The starting design is a 76-residue, three-helix minibinder directed at a bacterial Cro/CI family transcriptional regulator.

Target sequence: MRNFIPAKKRVDVSPGESVRIIRELQGLTQTQLSELCGIPQTTISGIETGRINLGVERAKALAIALRCHPAVLVFPGWEVPNAA

Starting binder sequence: WIENLRETIPKLERMRRRLERQANGGEADPNDEEDRQVDAILAAAGDPEEYLAKAKIIIDRMRDVLASLEAAEASQ

The predicted pose of the binder on its target:
Amino acid sequence: MRNFIPAKKRVDVSPGESVRIIRELQGLTQTQLSELCGIPQTTISGIETGRINLGVERAKALAIALRCHPAVLVFPGWEVPNAA
Amino acid sequence: WIENLRETIPKLERMRRRLERQANGGEADPNDEEDRQVDAILAAAGDPEEYLAKAKIIIDRMRDVLASLEAAEASQ
């Protein structure tokens, strides 16, 4: 018997897929995103395809350029920073 | 980050809705730049319904992060 995880949205969006989809929905090429964030275009391609890991520093740079938040790029397990 | 998310969420939502319309049988206007962008996305996606589902998950995640940031700001 196949069961959905309760109220599951399609939660299997990889960090690379998140970068790609957010970039594409905003009409940006990989080259344009590269210009906005300073990450080489070939590195962005590797991140989007999963060949290159998306680390914290690059997630911050991409989030700034894409005008979102690093937690959006690196999965739901990311917690909102707080002083506690 | 809050202002970025407030700005970006509606932009992505509008584009996702445009994608959804064209995936459901709407034809692109080849003279409309956004329709050409949507067509390119759909052609490259392989599975348009999966792309749309992932886009919705990402936008919902942005809303969740925004709500969490707003709650954290209020508690500081």

Binder helices 1 and 3 form most of the interface. Their Leu12, Met15, Tyr51, Ile58 and Met62 cover a nonpolar target surface around Ile21, Ile22 and Leu25, while binder Glu7 and Lys54 form salt bridges with target Arg67 and Glu17, respectively. All structures are predicted, and each effect comes from comparing computed interface scores, not from experiment. Each design is built on and compared with the baseline, the best design up to that point.

R61S+D64S is predicted to be neutral, so the starting design remains the baseline. In binder helix 3, Arg61 lies against target Phe75, whereas Ser61 hydrogen-bonds to the backbone of target Trp78. Ser64, replacing an unengaged aspartate, reaches target Glu79 and the Val80 backbone. These new polar contacts bring no net gain.

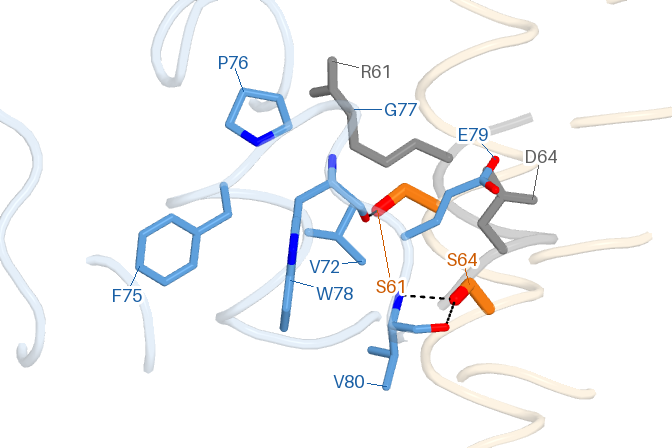
R61S+D64S beside target Phe75, Trp78, Glu79 and Val80, with old side chains in gray, new ones in orange and target residues in blue. Dashes in these pictures mark polar contacts in a single prediction; only those that persist from model to model count as bonds in the text.

W1M+R61S ranks better and becomes the baseline. At the binder's N-terminus, Trp1 spreads over target Ala63, Ile64, Cys68, His69 and Pro70, while the slimmer Met1 rests on His69 alone. Binder Ser61 only grazes the target near Phe75. The reduced packing does not explain the improvement, and neither mutation is tested alone.

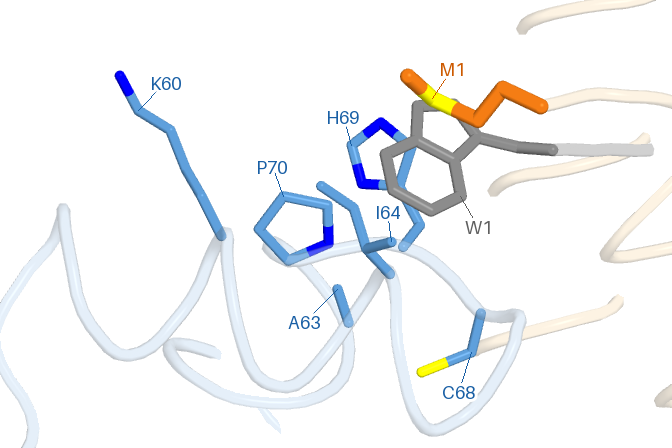
W1M near target Ala63, Ile64, Cys68, His69 and Pro70.

E50L+S68E ranks level with the baseline and is not kept. Neither helix 3 position previously holds a steady contact. Leu50 now meets target Val11 and Glu68 meets target Val80, but this peripheral packing appears to add little.

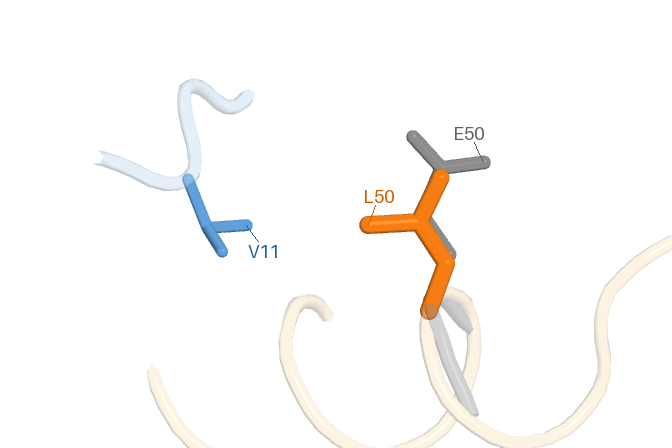
E50L beside target Val11.

N4I+P10A+A45V+I57V is predicted to be beneficial, and all four mutations pass into the baseline. In helix 1, Ile4 keeps the packing of Asn4 against target Arg67 but gives up its hydrogen bond. In helix 3, the shorter Val57 holds target Val13 and releases Val11. Binder positions 10 and 45 stay off the interface. Elsewhere, binder Thr8 settles against target Arg67 and binder Ser61 against target Val72, so a subtly better fit may be responsible, though no single mutation can be credited.

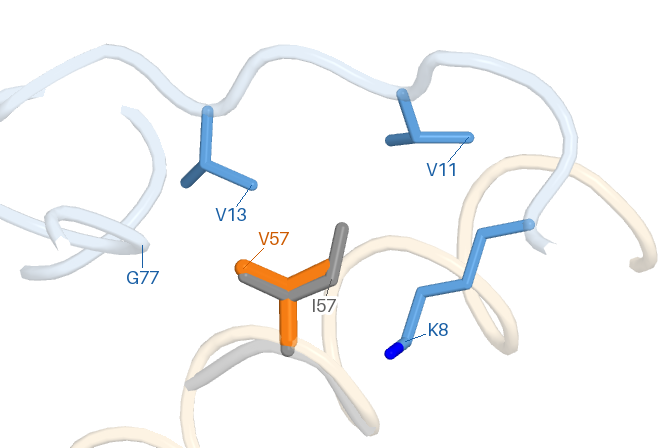
I57V near target Val11 and Val13.

With D35E+D64S the ranking is essentially unchanged, and the baseline stands. Position 35 in helix 2 has no lasting target contact with either acid. Binder Ser64 again engages target Glu79 and Val80, while binder Ser61 leaves target Val72 and moves its hydrogen bond from the backbone of Gly77 to that of Trp78. Gains and losses may cancel.

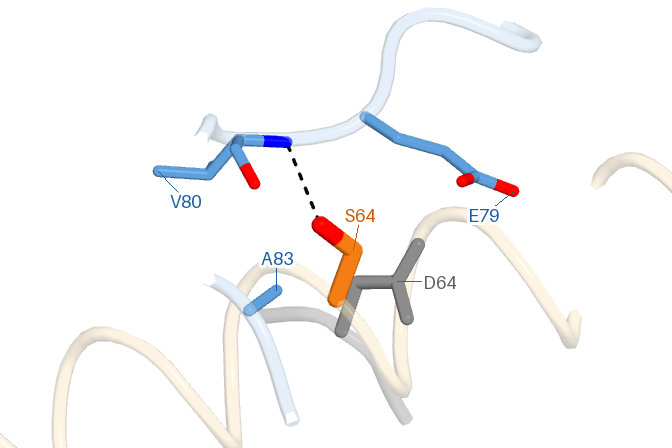
D64S near target Glu79, Val80 and Ala83.

N31G+D64S is predicted to be tolerated, without benefit, and is set aside. Binder position 31 lies in a loop that does not engage the target. Ser64 and Ser61 repeat their rearrangement, and binder Asp60 comes close to target Glu79, a pairing of like charges that could offset any gain.

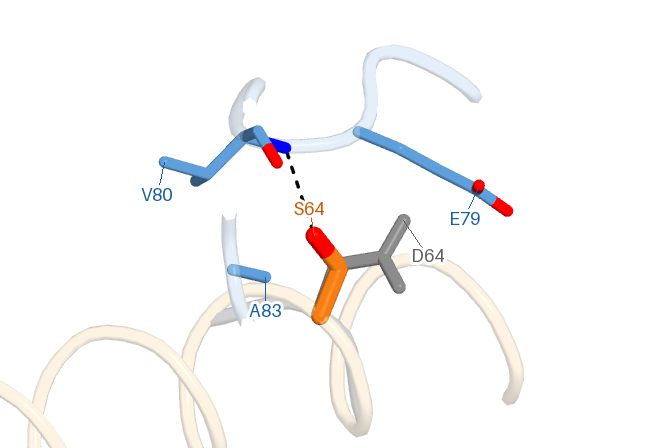
D64S with target Glu79, Val80 and Ala83 alongside.

L19V+D64S scores about the same as the baseline, which is retained. Both leucine and valine at helix 1 position 19 merely brush target Leu25, so there is little packing to lose. Binder Ser64 bonds to the target Val80 backbone as before. Here the like-charge approach does not appear, so repulsion alone is unlikely to explain the lack of benefit.

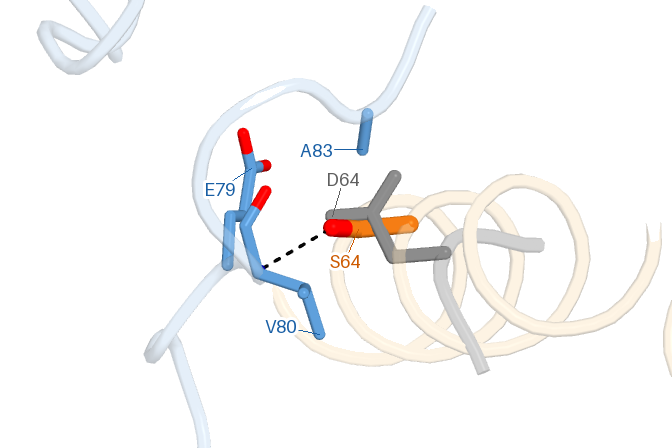
D64S and the neighboring target residues Glu79, Val80 and Ala83.

E7D+L12H+L19F+I58V is predicted to weaken binding and is rejected. The shorter Asp7 loses the salt bridge to target Arg67. His12 keeps leucine's contacts with target Ile22, Leu25 and Gln26 and bonds to the Ile22 backbone, but places a polar ring on a largely nonpolar surface. Phe19 makes no steady contact. In helix 3, Val58 retains target Ser18 and Ile22 but no longer reaches Val13 or Ile21. The lost charge pair and thinner central packing are both plausible causes.

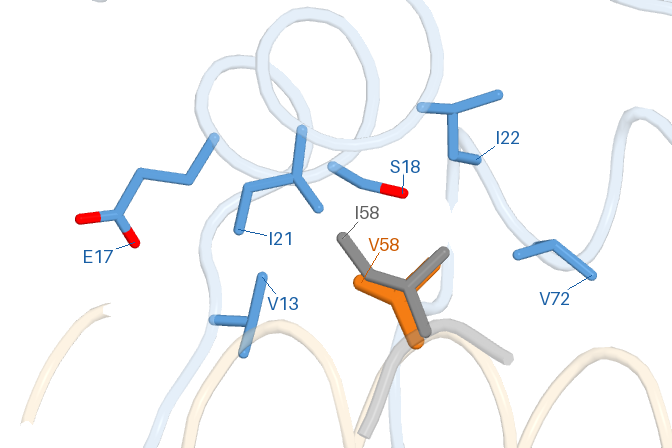
I58V among target Val13, Ser18, Ile21 and Ile22.

The prediction for D64S+S75A is neutral, leaving the baseline in place. Position 75, near the binder's C-terminus, is unengaged before and after. Ser64 makes its usual contacts with target Glu79 and Val80, once more as binder Ser61 lets go of target Val72 and changes hydrogen-bond partner.

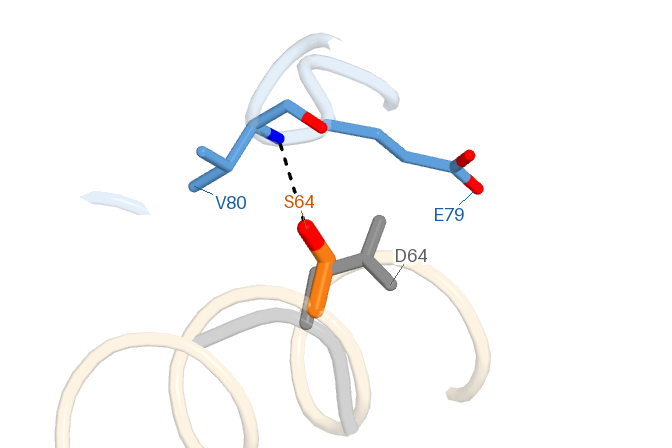
D64S beside target Glu79 and Val80.

D64S+S68E is neither superior nor inferior by the score and is not adopted. The two positions, a turn apart on helix 3, go from no stable contact to sharing target Val80, with Ser64 also touching target Glu79. Even this broader coverage of the target's C-terminal tail appears to be worth little.

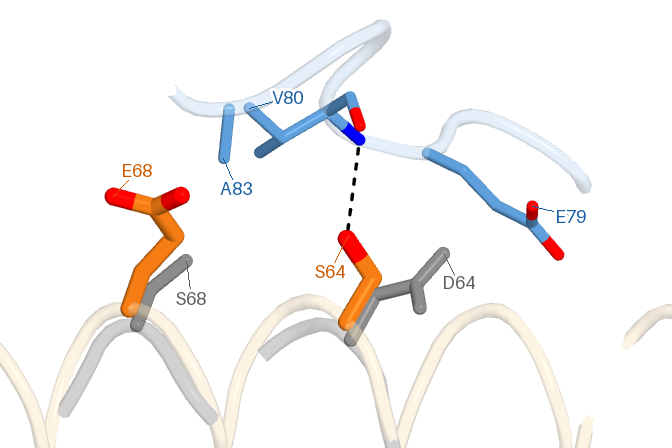
D64S+S68E near target Glu79, Val80 and Ala83.

I4N+Q22I is predicted to be neutral, and the baseline keeps Ile4. Restoring Asn4 exchanges packing against target Arg67 for a hydrogen bond to it, while binder position 22 stays clear of the target. Arginine offers both an aliphatic stem and a polar tip, which may be why either residue serves. This also suggests that N4I is not the main source of the earlier gain.

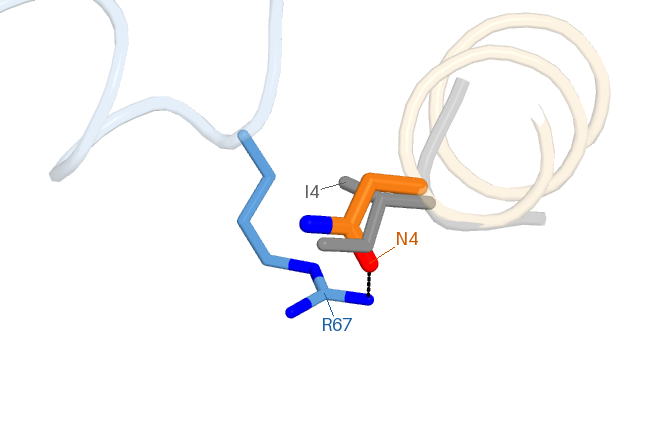
I4N beside target Arg67.

T8W+A55F+I58Y+V65L ranks far worse and is discarded. All four side chains grow, and the binder shifts on the target. Trp8 gives up threonine's hydrogen bond to the target Arg67 backbone and lies against Ile22, Cys68 and Val72. Phe55 presses on target Ile21 and Leu25, which alanine scarcely reaches. Tyr58 leaves target Ile21 and extends to Pro76 and the Val72 backbone, and Leu65 meets target Phe75 instead of His69. Binder Ile4 and Glu7 lose target Arg67, and binder Leu5 loses target Cys68. The added bulk probably overfills the interface and displaces the start of helix 1.

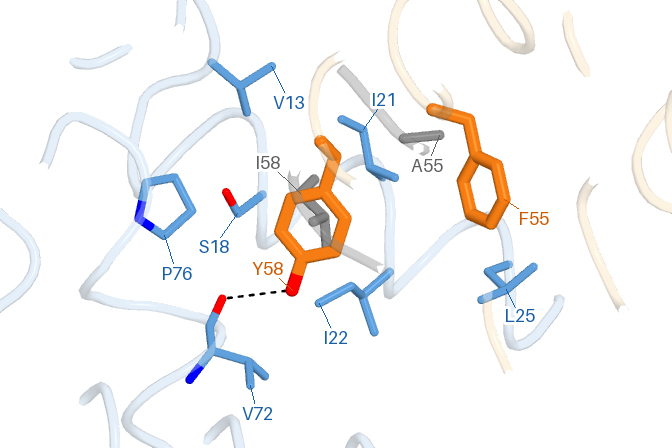
I58Y+A55F among target Val13, Ile21, Ile22, Leu25, Val72 and Pro76.

A10P+A28P+E50L+S68V makes no clear difference to the ranking and is not carried forward. Binder positions 10, 28 and 68 lack steady target contacts in either form, and Leu50 only skims target Val11. That the return of Pro10 is tolerated argues against a large role for P10A.

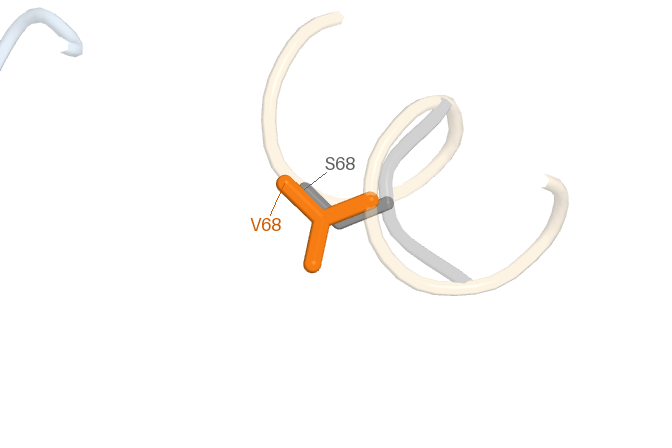
S68V, with no target residue close enough to be drawn.

M15Q+Y51F+A53E+S61E is inferior by the score, so the baseline holds. Gln15 still lies on target Leu25, but offers it a polar amide in place of methionine. Phe51 packs against target Ile21, Glu24 and Leu25, yet lacks the hydroxyl that bonds to Glu24. Glu53 stays on target Val11, and Glu61 keeps the bond to the target Gly77 backbone while losing Val72. The missing hydrogen bond and the added polarity beside nonpolar residues could each contribute.

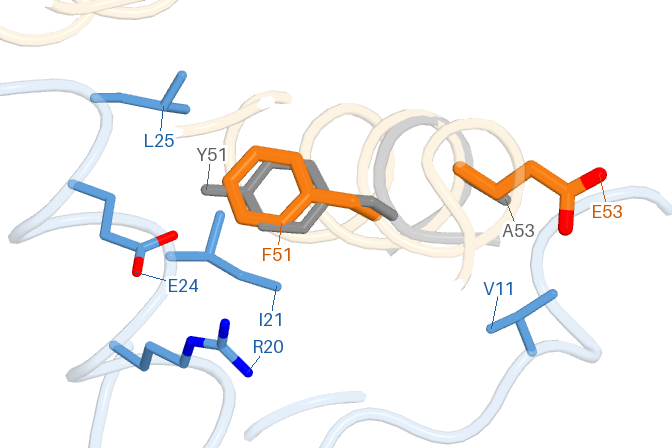
Y51F+A53E near target Val11, Ile21, Glu24 and Leu25.

I4E+K54N is predicted to be deleterious and is dropped. Glu4 adds a salt bridge to the existing packing against target Arg67. In helix 3, however, Lys54 stretches across target Val11, Val13 and Ile21 and pairs with Glu17, whereas the short, uncharged Asn54 reaches only Val13. Binder Ala53 and Ser61 lose contacts as well. Removing the lysine likely costs more than the new charge pair returns.

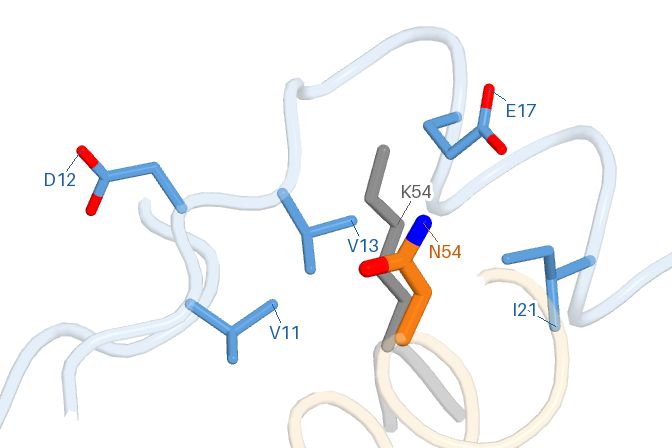
K54N among target Val11, Val13, Glu17 and Ile21.

For I41R+E49S+K54N+I58A, the predicted effect is severely damaging, and the baseline is unchanged. No reliable binding mode emerges, so only the former contacts can be read. Ile41 in helix 2 rests on target Glu24, binder Glu49 hardly reaches target Lys9, and binder Lys54 and Ile58 jointly cover target Val13 and Ile21. Shortening the latter two binder residues plausibly strips helix 3 of its main support.

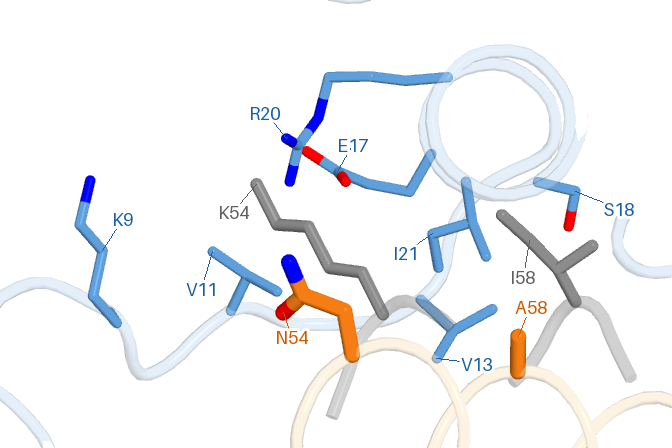
K54N+I58A with target Val11, Val13, Glu17, Ser18 and Ile21.

E7W+Y51V+K54S+V57Y is predicted to weaken binding greatly and is not kept. The binder cannot be placed with confidence, leaving its new contacts unknown. The mutations remove the side chains that pair with target Arg67, Glu24 and Glu17, and introduce a large ring where binder Val57 meets target Val13. Losing these polar anchors together may leave little to fix the binder's orientation.

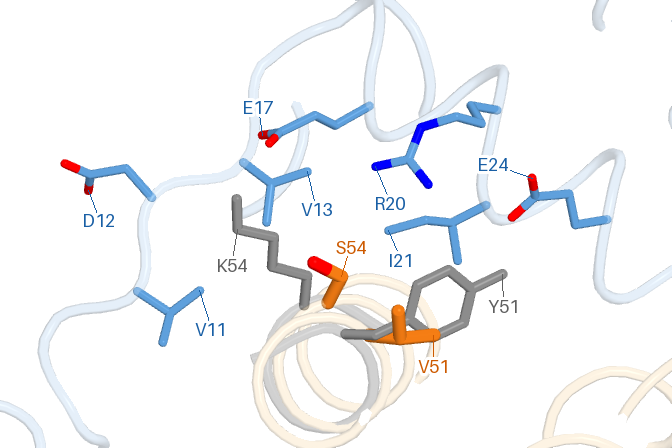
K54S+Y51V, laid onto the baseline's pose, near target Val13, Glu17, Ile21 and Glu24.

L12Y+I58V+S61A+V65A falls far below the baseline and is rejected. Tyr12 keeps leucine's packing partners and adds hydrogen bonds to target Gln26 and the Leu66 backbone. Val58 again loses target Val13 and Ile21, Ala61 loses the bond to target Gly77, and Ala65 stays on target His69. Binder Lys54 and Met62 also part from target Ile21 and Ile22, respectively. The new hydrogen bonds apparently cannot make up for a looser hydrophobic center.

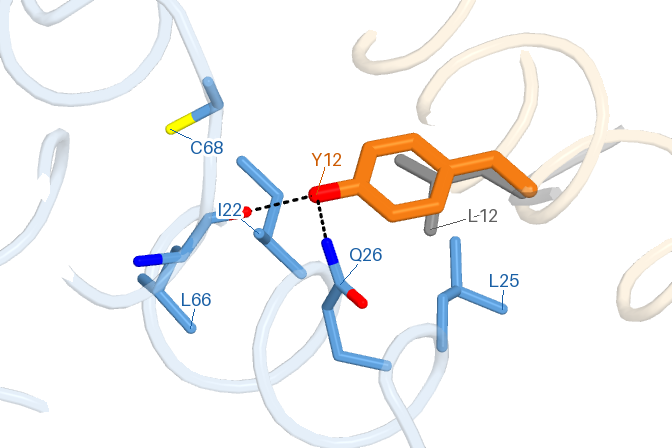
L12Y among target Ile22, Leu25, Gln26, Leu66 and Cys68.

The best design overall is W1M+N4I+P10A+A45V+I57V+R61S, which ranks far better than the starting design and has a confidently predicted interface.

Its sequence is: MIEILRETIAKLERMRRRLERQANGGEADPNDEEDRQVDAILAAVGDPEEYLAKAKVIIDSMRDVLASLEAAEASQ

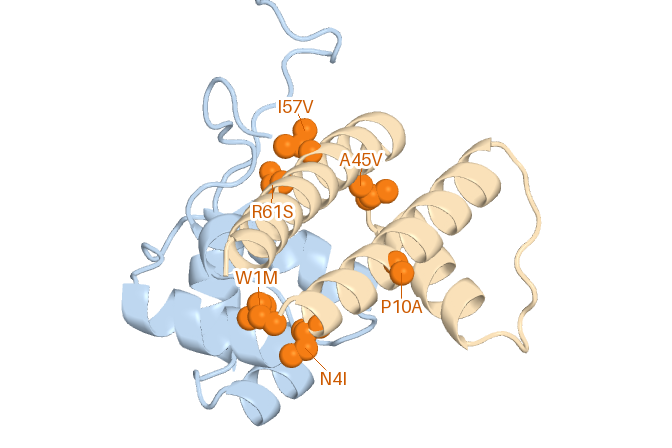
The whole final complex, with the target in pale blue, the binder in pale orange and side chains that differ from the start as orange spheres.

For this target, the predictions favor medium-sized nonpolar side chains over the surface formed by target Val13, Ile21, Ile22, Leu25 and Val72. Binder Ile58 sits at the center, supported by Leu12, Met15, Val57 and Met62. Every design that shrinks or enlarges Ile58, or puts a polar ring at position 12, ranks worse, although each carries other mutations too.

Around that center, the favored binder has a long, positive Lys54 that both packs and pairs with target Glu17, a Tyr51 hydroxyl for target Glu24, and a Glu7 long enough to reach target Arg67, whose backbone accepts a hydrogen bond from the small binder Thr8. Binder position 4 accepts isoleucine or asparagine, and Met1 with Ser61 is preferred as a pair to the bulkier originals.

The predictions disfavor crowding the center with aromatic rings and trading its packing for extra polar bonds. They are largely indifferent to added contacts with target Glu79 and Val80, and to most changes at binder positions away from the interface.